Antibody Fv substitutions against a bacterial ABM domain-containing protein

Target, ABM domain-containing protein: MSVLTIIARLKAKPGHEADLERELSALLAPTRAEKGCIQYDMHRSHQDPGLFYFYENWESRELWNDHMKTPHITGFGAKQGDLAESWELFEGEKVG

Starting Fv, each chain numbered sequentially: VH: EVTLKESGPALVKPTQTLTLTCTFSGFSESLSEISAGWIRQPPGKALEWLANIGYRDRKYYNPSLKNRLTISKDTSKNQVVLTMTNMDPVDTATYYCARTNFGFFLVWGQGTMVTVSS VL: DIQMTQSPSSLSASVGDRVTITCLASEDISVFLAWYQQKPGKAPKLLIYAVTPLGSGVPSRFSGSGSGTDYTLTISSLQPEDFATYYCQQARKLPLTFGGGTKVEIK

Backbone model:
């Protein structure tokens, strides 16, 4: 069992920067309360106010898979296509 | 338990307009906050995405069906409505509605078969 | 448009076999990939979304892998209820597109 690192990148559609930030920020408390969530940190780019990164560490991939089924994540997922023009996901492990 | 049910005519004549209704039940959110879509499947063939309607009524259409599709929500009836103009026999298919999340189709209706013939 | 190419288009297998289905995207879809199972006369059912998370009630014998353009669905020990058609679908970019399907049949 190894810690899973997730880095998620979300880019707001033009004009939706504040809305996306608000909806992403609402994920912080409920996600941090989930079983297996070690770290769940949201970042805003200095150069692009509509660009956000999440730095996440999870006790296992199975617990991260469970996270993806939670009501707060599925609730955001219903809105994501209207607010974000893109998102990307890195999945890995800490090596240093 | 979230359920979706498609309804509409089983038979449509060429050139007519098809109207399909998807009724949502068993969910706690307002339909205005739910994203939904329509997918069709001709007999024995692969799935084809038609349209999605998003959280703030943002509408997305398959460009291959250019100007034939209209999607809307009727929140008072918990319904998502698809209209498709100028039907042709090649449009014969089972039409599904689905709840969408991250662009994936989480929960599907049972489907409704629509035959287009004279 | 992003084209999704599934292989094989059909396969025959026995109960207990390990089955692997491949989905190739025409461009990088950055893990925006789902798998659906469809039995004859029934609606598709979500199996896997975002490459690895299992859908609700999906048995652990189903697993997904891949990144970039190449994605794989694996059934570790095929069961009688798994004889169905499987579809991949990308959600990276509109229009949303499906693979052509892979029919898994009894040998």
């Amino acid at each position: 069992m190894s810690v899973l690192t997730i880095i998620a990148r979300l880019k707001a559609k033009p004009g939706h920067e504040a809305d996306l930030e608000r909806e992403l920020s609402a994920l912080l408390a409920p996600t941090r309360a989930e079983k297996g969530c070690i770290q769940y940190d949201m970042h805003r780019s200095h150069q692009d106010p509509g660009l956000f990164y999440f730095y996440e560490n999870w006790e296992s991939r199975e617990l991260w898979n469970d996270h993806m089924k939670t009501p707060h994540i599925t609730g955001f997922g219903a809105k994501q296509g209207d607010l974000a023009e893109s998102w990307e996901l890195f999945e890995g492990e800490k090596v240093g | 338990e979230v359920t979706l049910k498609e309804s509409g005519p089983a038979l449509v004549k060429p050139t007519q307009t098809l109207t399909l209704t998807c009724t949502f039940s068993g969910f706690s959110e307002s339909l205005s906050e739910i994203s939904a879509g329509w997918i069709r499947q001709p007999p024995g063939k692969a799935l084809e995405w038609l349209a999605n309607i998003g959280y703030r009524d943002r509408k997305y259409y398959n460009p291959s069906l250019k100007n034939r599709l209209t999607i809307s929500k009727d929140t008072s009836k918990n319904q998502v409505v698809l209209t498709m103009t100028n039907m042709d026999p090649v449009d014969t298919a089972t039409y599904y509605c689905a709840r969408t999340n991250f662009g994936f189709f989480l929960v599907w209706g049972q489907g409704t078969m629509v035959t287009v013939s004279s | 448009d992003i084209q999704m190419t599934q292989s094989p288009s059909s396969l025959s297998a026995s109960v207990g076999d390990r089955v692997t289905i491949t989905c190739l995207a025409s461009e990088d879809i950055s893990v925006f990939l789902a798998w659906y199972q469809q039995k004859p006369g029934k609606a598709p059912k979500l199996l896997i979304y975002a490459v690895t998370p299992l859908g609700s009630g999906v048995p652990s014998r189903f697993s997904g892998s891949g990144s970039g353009t190449d994605y794989t669905l694996t059934i570790s020990s095929l069961q009688p209820e798994d004889f169905a058609t499987y579809y991949c679908q990308q959600a990276r970019k509109l229009p949303l597109t499906f693979g052509g399907g892979t029919k898994v049949e009894i040998k």

All structures and changes in binding reported here were predicted, not measured.

Round 1. Heavy-chain Y55E and T100I were tested together. Y55 in CDR-H2 had rested against target K79 and D82, its backbone hydrogen-bonded to D82, while T100 in CDR-H3 had only grazed target A78. In silico, the pair lowered affinity for the target. No reliable pose emerged. A glutamate near acidic D82 may have been repelled, but neither substitution was tested alone.

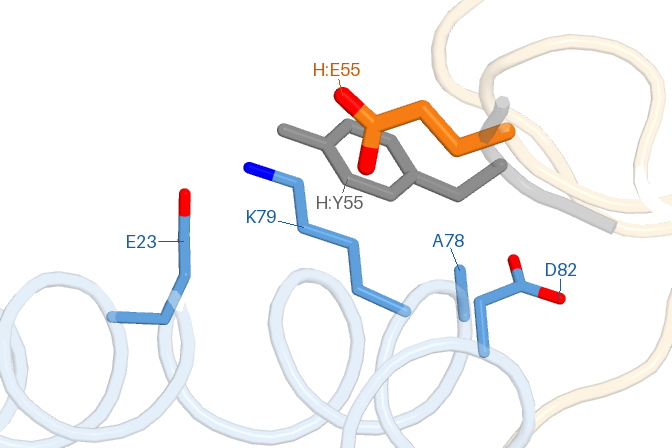
Heavy-chain Y55E, laid onto the parent's pose, with the old side chain gray, the new one orange and target E23, A78, K79 and D82 blue. In every panel, a dashed line is a polar contact in that particular model; the text follows the consensus of the predictions, so the two can differ.

Round 2. Heavy-chain G54L added a side chain in CDR-H2, where glycine had just brushed target D82. The variant was dropped, predicted to bind worse. Its placement was uncertain; leucine may have been too bulky, or the loop may have needed glycine's flexibility.

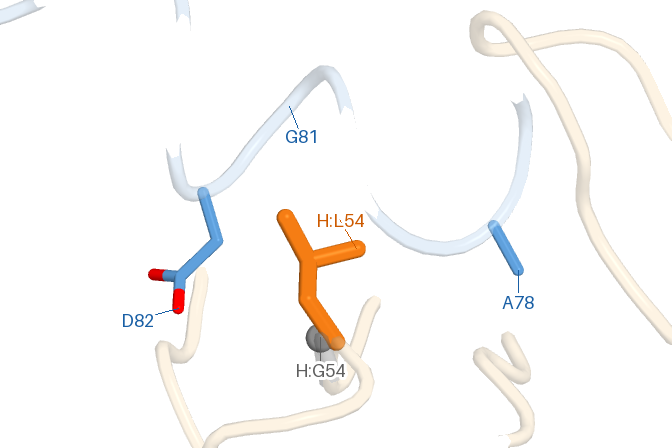
Heavy-chain G54L beside target A78, G81 and D82.

Round 3. Light-chain T52S removed a methyl group in CDR-L2, where threonine had hydrogen-bonded to target R61 and N65 and leaned on R61. The predicted effect on binding was unfavorable. The complex could not be modelled with confidence. Since serine retained a hydroxyl, the methyl may have mattered for packing or orientation.

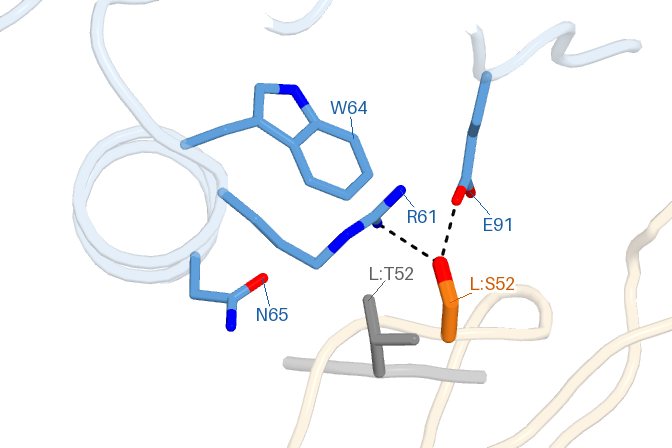
Light-chain T52S near target R61, W64, N65 and E91.

Round 4. Light-chain S30I replaced a CDR-L1 serine in marginal contact with target E88 and L89. In silico, it weakened binding. There was no dependable pose to inspect, though a hydrophobic branch was plausibly a poor neighbor for charged E88.

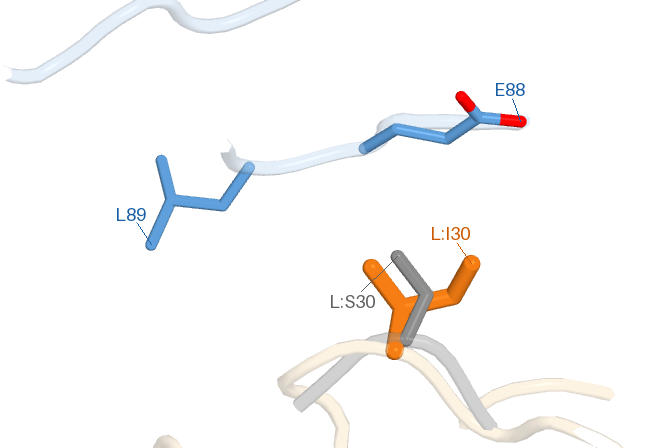
Light-chain S30I, laid onto the parent's pose, with target E88 and L89.

Round 5. Light-chain T52R put a long, positive side chain in place of the threonine bonded to target R61 and N65. The variant was set aside, expected to bind less well. Its pose remained unresolved, so repulsion from R61 was only a possible explanation.

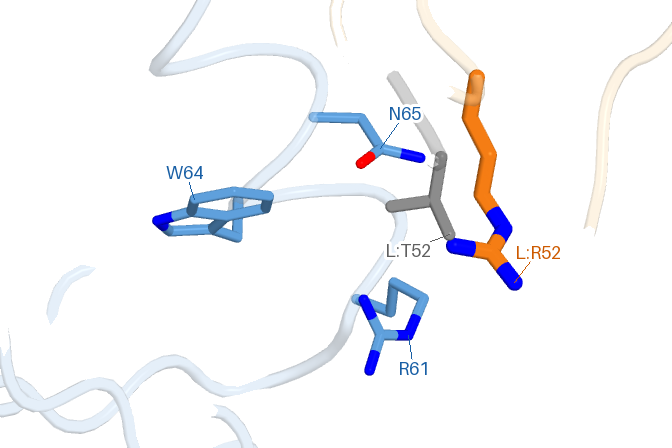
Light-chain T52R facing target R61, W64 and N65.

Round 6. Light-chain F32H changed the CDR-L1 ring that had lain against target W87. The predicted effect on binding was strongly favorable, and the variant became the parent. Histidine kept the packing and added hydrogen bonds to both the backbone and side chain of W87. A ring able to do both jobs apparently outweighed the loss of a backbone hydrogen bond from light-chain L54 to target K69.

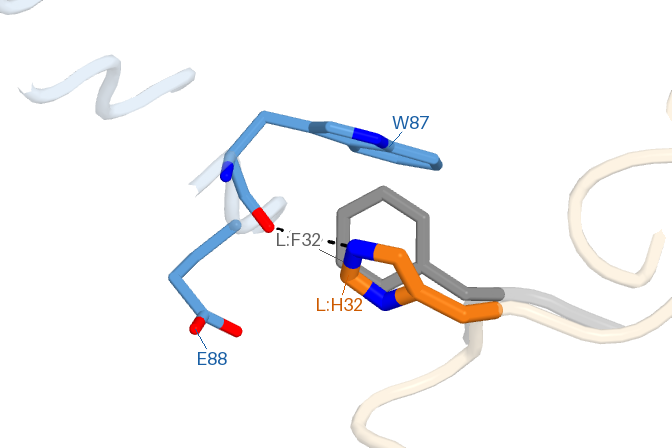
Light-chain F32H with target W87 and E88.

Round 7. Light-chain P53Y replaced a CDR-L2 proline seated on target helix residues W64, N65 and M68. In silico, affinity fell below the parent's. Tyrosine kept W64 and reached target E91 with a hydrogen bond, but left N65 and M68. Light-chain H32 lost its bond to the target W87 side chain, and light-chain T52 its bond to target R61. The large ring probably disturbed the surrounding fit.

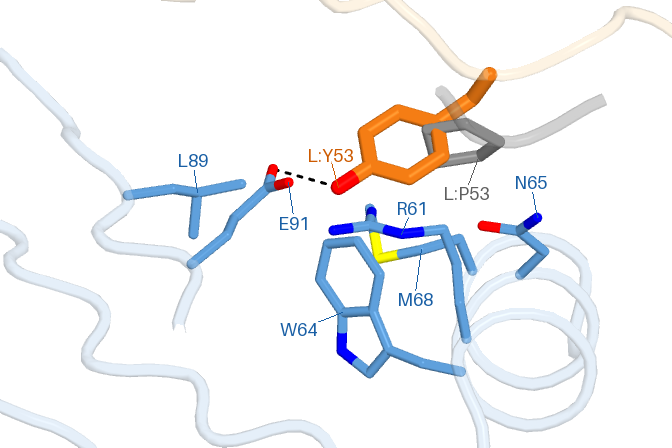
Light-chain P53Y among target W64, N65, M68 and E91.

Round 8. Heavy-chain F102E altered a CDR-H3 residue nestled among target I73, F76, G77, Q80 and W87, with a backbone-to-backbone hydrogen bond to G77. The variant was dropped, predicted to bind far worse. Glutamate retained only the Q80 contact, and heavy-chain Y60 lost its bond to the target G81 backbone. This largely hydrophobic pocket likely could not pay for stripping water from a carboxylate.

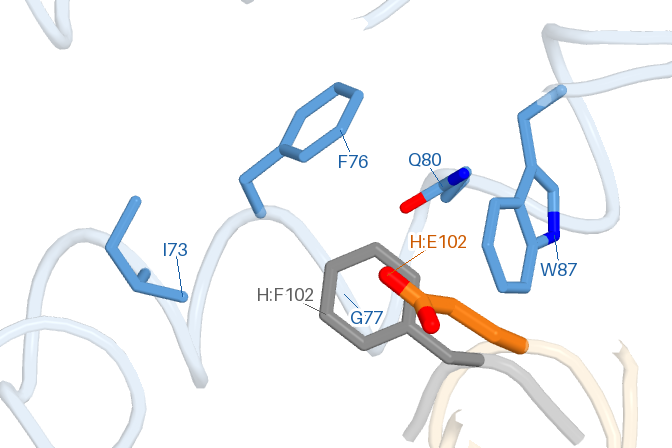
Heavy-chain F102E with target I73, F76, G77, Q80 and W87.

Round 9. Heavy-chain N101V replaced a CDR-H3 asparagine that had touched target T74 and G77 and hydrogen-bonded to the T74 backbone. The computed effect on binding was favorable, making this the new parent. Valine kept both packing contacts without the hydrogen bond. A compact nonpolar group may have suited this helix face better than an amide, which is costlier to bury.

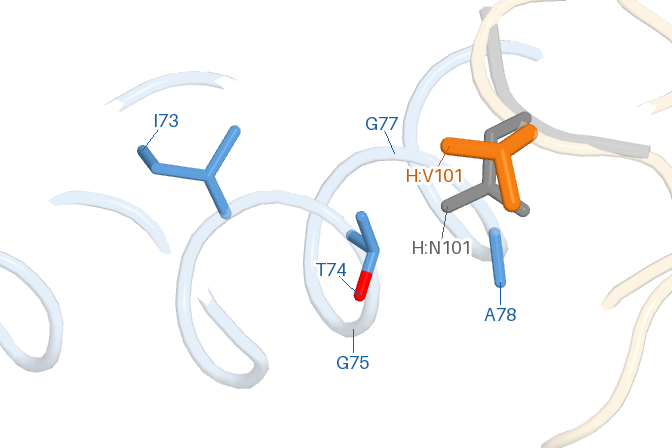
Heavy-chain N101V alongside target T74, G77 and A78.

Round 10. Heavy-chain F104V was paired with light-chain S30A. F104 in CDR-H3 had skimmed target W87, and S30 in this parent had hydrogen-bonded to target E88. In silico, the pair reduced affinity. Neither smaller residue held a lasting contact, and hydrogen bonds disappeared from heavy-chain Y60 to target K13, light-chain Y49 to the target K69 backbone, and light-chain T52 to target N65. Either truncation could have loosened the interface.

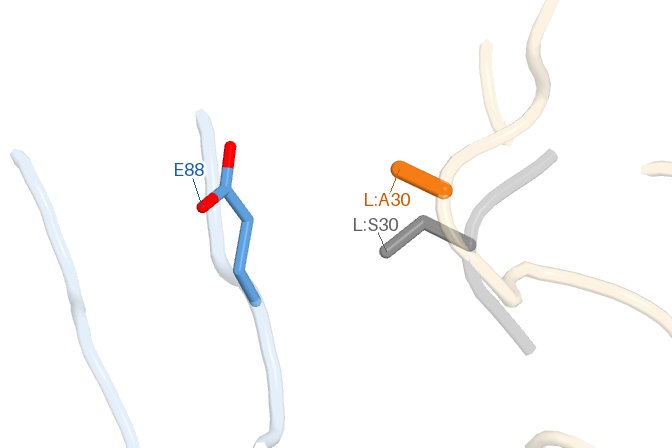
Light-chain S30A beside target E88.

Round 11. Heavy-chain G103Q replaced a CDR-H3 glycine that had made no consistent target contact. The variant showed no predicted gain or loss in binding, and the parent was retained. Glutamine only brushed target Q80 and G81. Light-chain V31 gained packing against target W87 while heavy-chain R56 lost its salt bridge to target D19, changes that may have cancelled out.

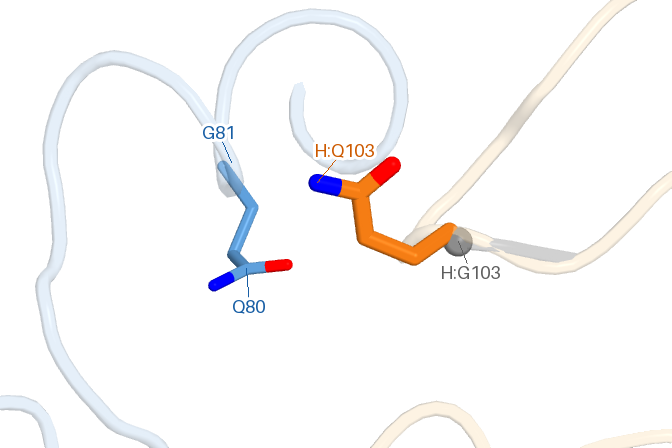
Heavy-chain G103Q near target Q80 and G81.

Round 12. Heavy-chain Y55F and F102L were combined. Y55 had lain against target K79, D82 and L83, and F102 had filled the pocket lined by target I73, F76 and W87. The predicted effect on binding was unfavorable. F55 preserved the tyrosine's contacts, whereas L102 no longer reached I73 or F76. Contacts also shifted elsewhere, including light-chain losses at target N65 and K69. An underfilled pocket seemed the likelier cause, although the substitutions were not separated.

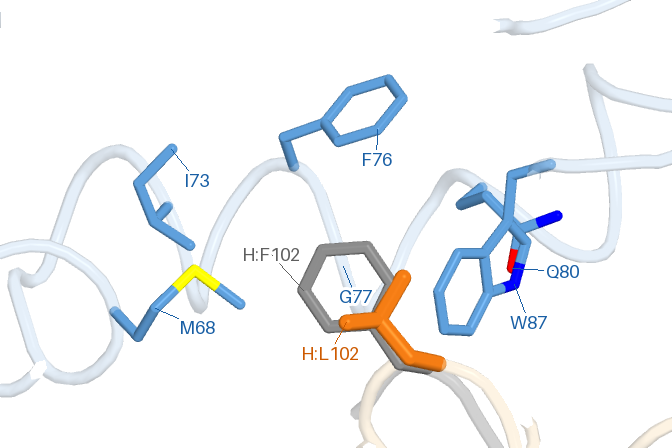
Heavy-chain F102L among target I73, F76, G77, Q80 and W87.

Round 13. Heavy-chain T100V accompanied light-chain P53V. T100 had grazed target A78, and P53 had sat on target W64, N65 and M68. In silico, the pair raised affinity, and both were carried forward. V100 still scarcely met A78, while V53 kept W64 and M68. Light-chain L54 regained its backbone bond to target K69 and light-chain V31 packed against target W87, though light-chain Y49 and T52 lost contacts. Removing proline may have let CDR-L2 settle differently, but the gain could not be assigned to either valine.

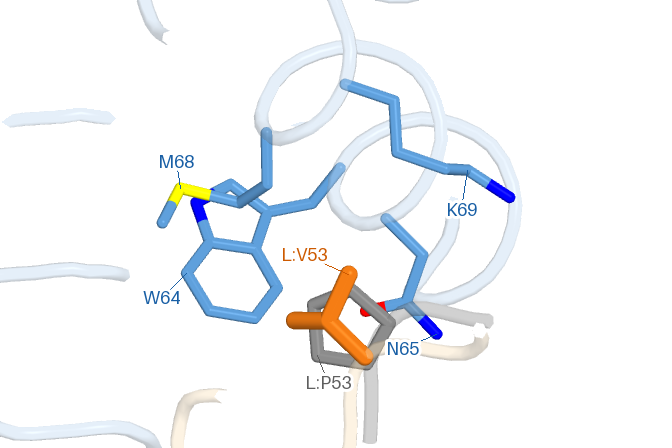
Light-chain P53V with target W64, N65, M68 and K69.

Round 14. Heavy-chain R58H and Y60K both lay in CDR-H2. R58 had rested on target D82, close to the like charge of target K13, and Y60 had hydrogen-bonded to D82 and the target G81 backbone. The variant was predicted to bind about as well as the parent and was not kept. H58 hydrogen-bonded to K13, and the backbones of H58 and heavy-chain R56 bonded to D82. K60, however, lost the tyrosine's bonds and brought its own positive charge near K13, probably offsetting those gains.

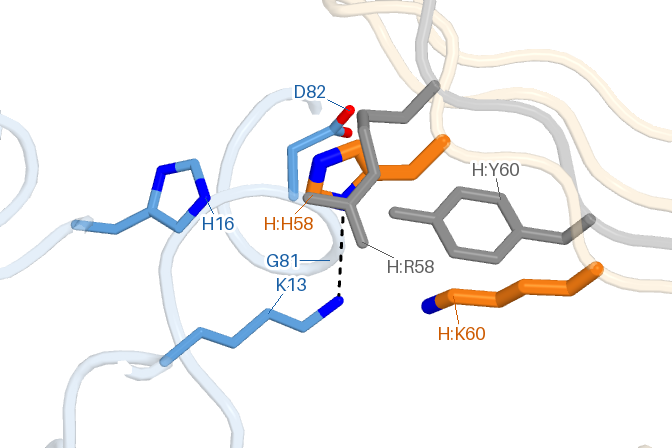
Heavy-chain R58H and Y60K near target K13, H16, G81 and D82.

Round 15. Heavy-chain F102M put a flexible chain in place of the ring contacting target I73, F76, G77, Q80 and W87. The computed effect on binding was unfavorable. Methionine kept G77, including the backbone bond, and W87, and reached target M68, but gave up I73, F76 and Q80. Hydrophobicity alone seemed insufficient without the ring's breadth.

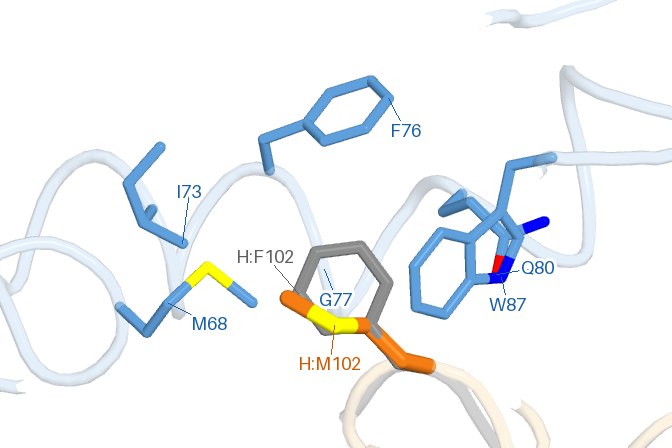
Heavy-chain F102M with target M68, I73, F76, G77, Q80 and W87.

Round 16. Heavy-chain V101D was tested with light-chain R92K. V101 had packed against target T74 and G77, and R92 in CDR-L3 had formed a salt bridge with target E88. In silico, the pair lowered affinity. Aspartate kept the packing, but lysine hardly reached E88. Partial burial of a charge, the missing salt bridge, or both may have been responsible.

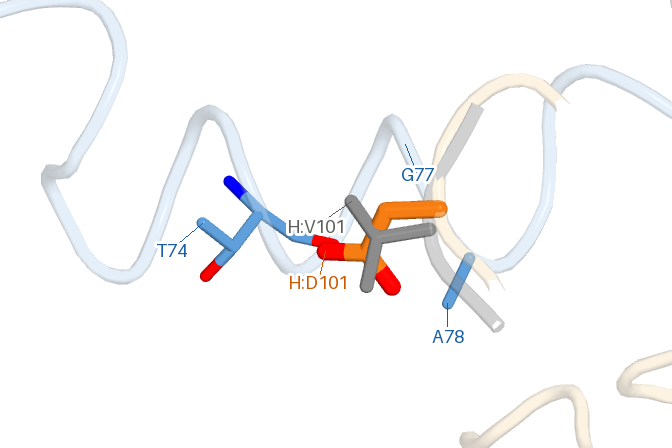
Heavy-chain V101D beside target T74, G77 and A78.

The best design was the round 13 variant, carrying heavy-chain T100V and N101V and light-chain F32H and P53V. It was predicted to bind far better than the starting Fv, with a confidently modelled interface.

Final Fv: VH: EVTLKESGPALVKPTQTLTLTCTFSGFSESLSEISAGWIRQPPGKALEWLANIGYRDRKYYNPSLKNRLTISKDTSKNQVVLTMTNMDPVDTATYYCARVVFGFFLVWGQGTMVTVSS VL: DIQMTQSPSSLSASVGDRVTITCLASEDISVHLAWYQQKPGKAPKLLIYAVTVLGSGVPSRFSGSGSGTDYTLTISSLQPEDFATYYCQQARKLPLTFGGGTKVEIK

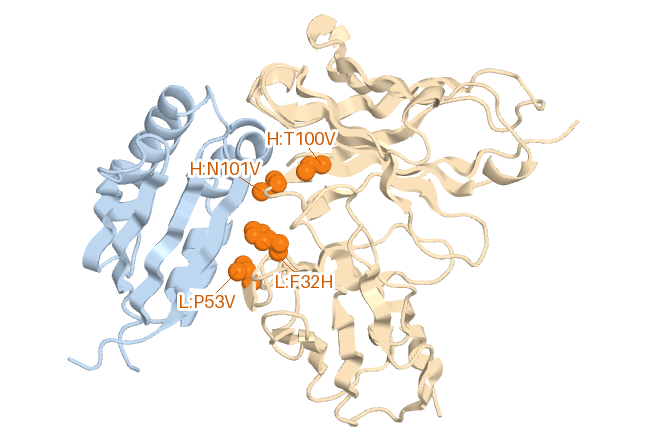
The final complex, with the target pale blue, the Fv pale orange and side chains that differ from the start as orange spheres.

On the heavy chain, the predictions favored phenylalanine at 102, filling the pocket formed by target I73, F76, G77, Q80 and W87, with a compact nonpolar valine at 101 against target T74 and G77. In CDR-H2, they supported keeping glycine at 54 and, less certainly, an aromatic residue at 55 beside target K79 and D82.

On the light chain, they most clearly favored histidine at 32, which both packed against target W87 and hydrogen-bonded to its backbone. Serine at 30 and arginine at 92 supplied polar partners for target E88. Valine at 53, against target W64 and M68, was favored in combination with heavy-chain V100.

The predictions argued against glutamate, leucine or methionine at heavy-chain 102, a bulky leucine at heavy-chain 54, isoleucine at light-chain 30, serine or arginine at light-chain 52, and tyrosine at light-chain 53. Acidic residues at heavy-chain 55 and 101 also looked unfavorable, although that evidence came only from paired substitutions.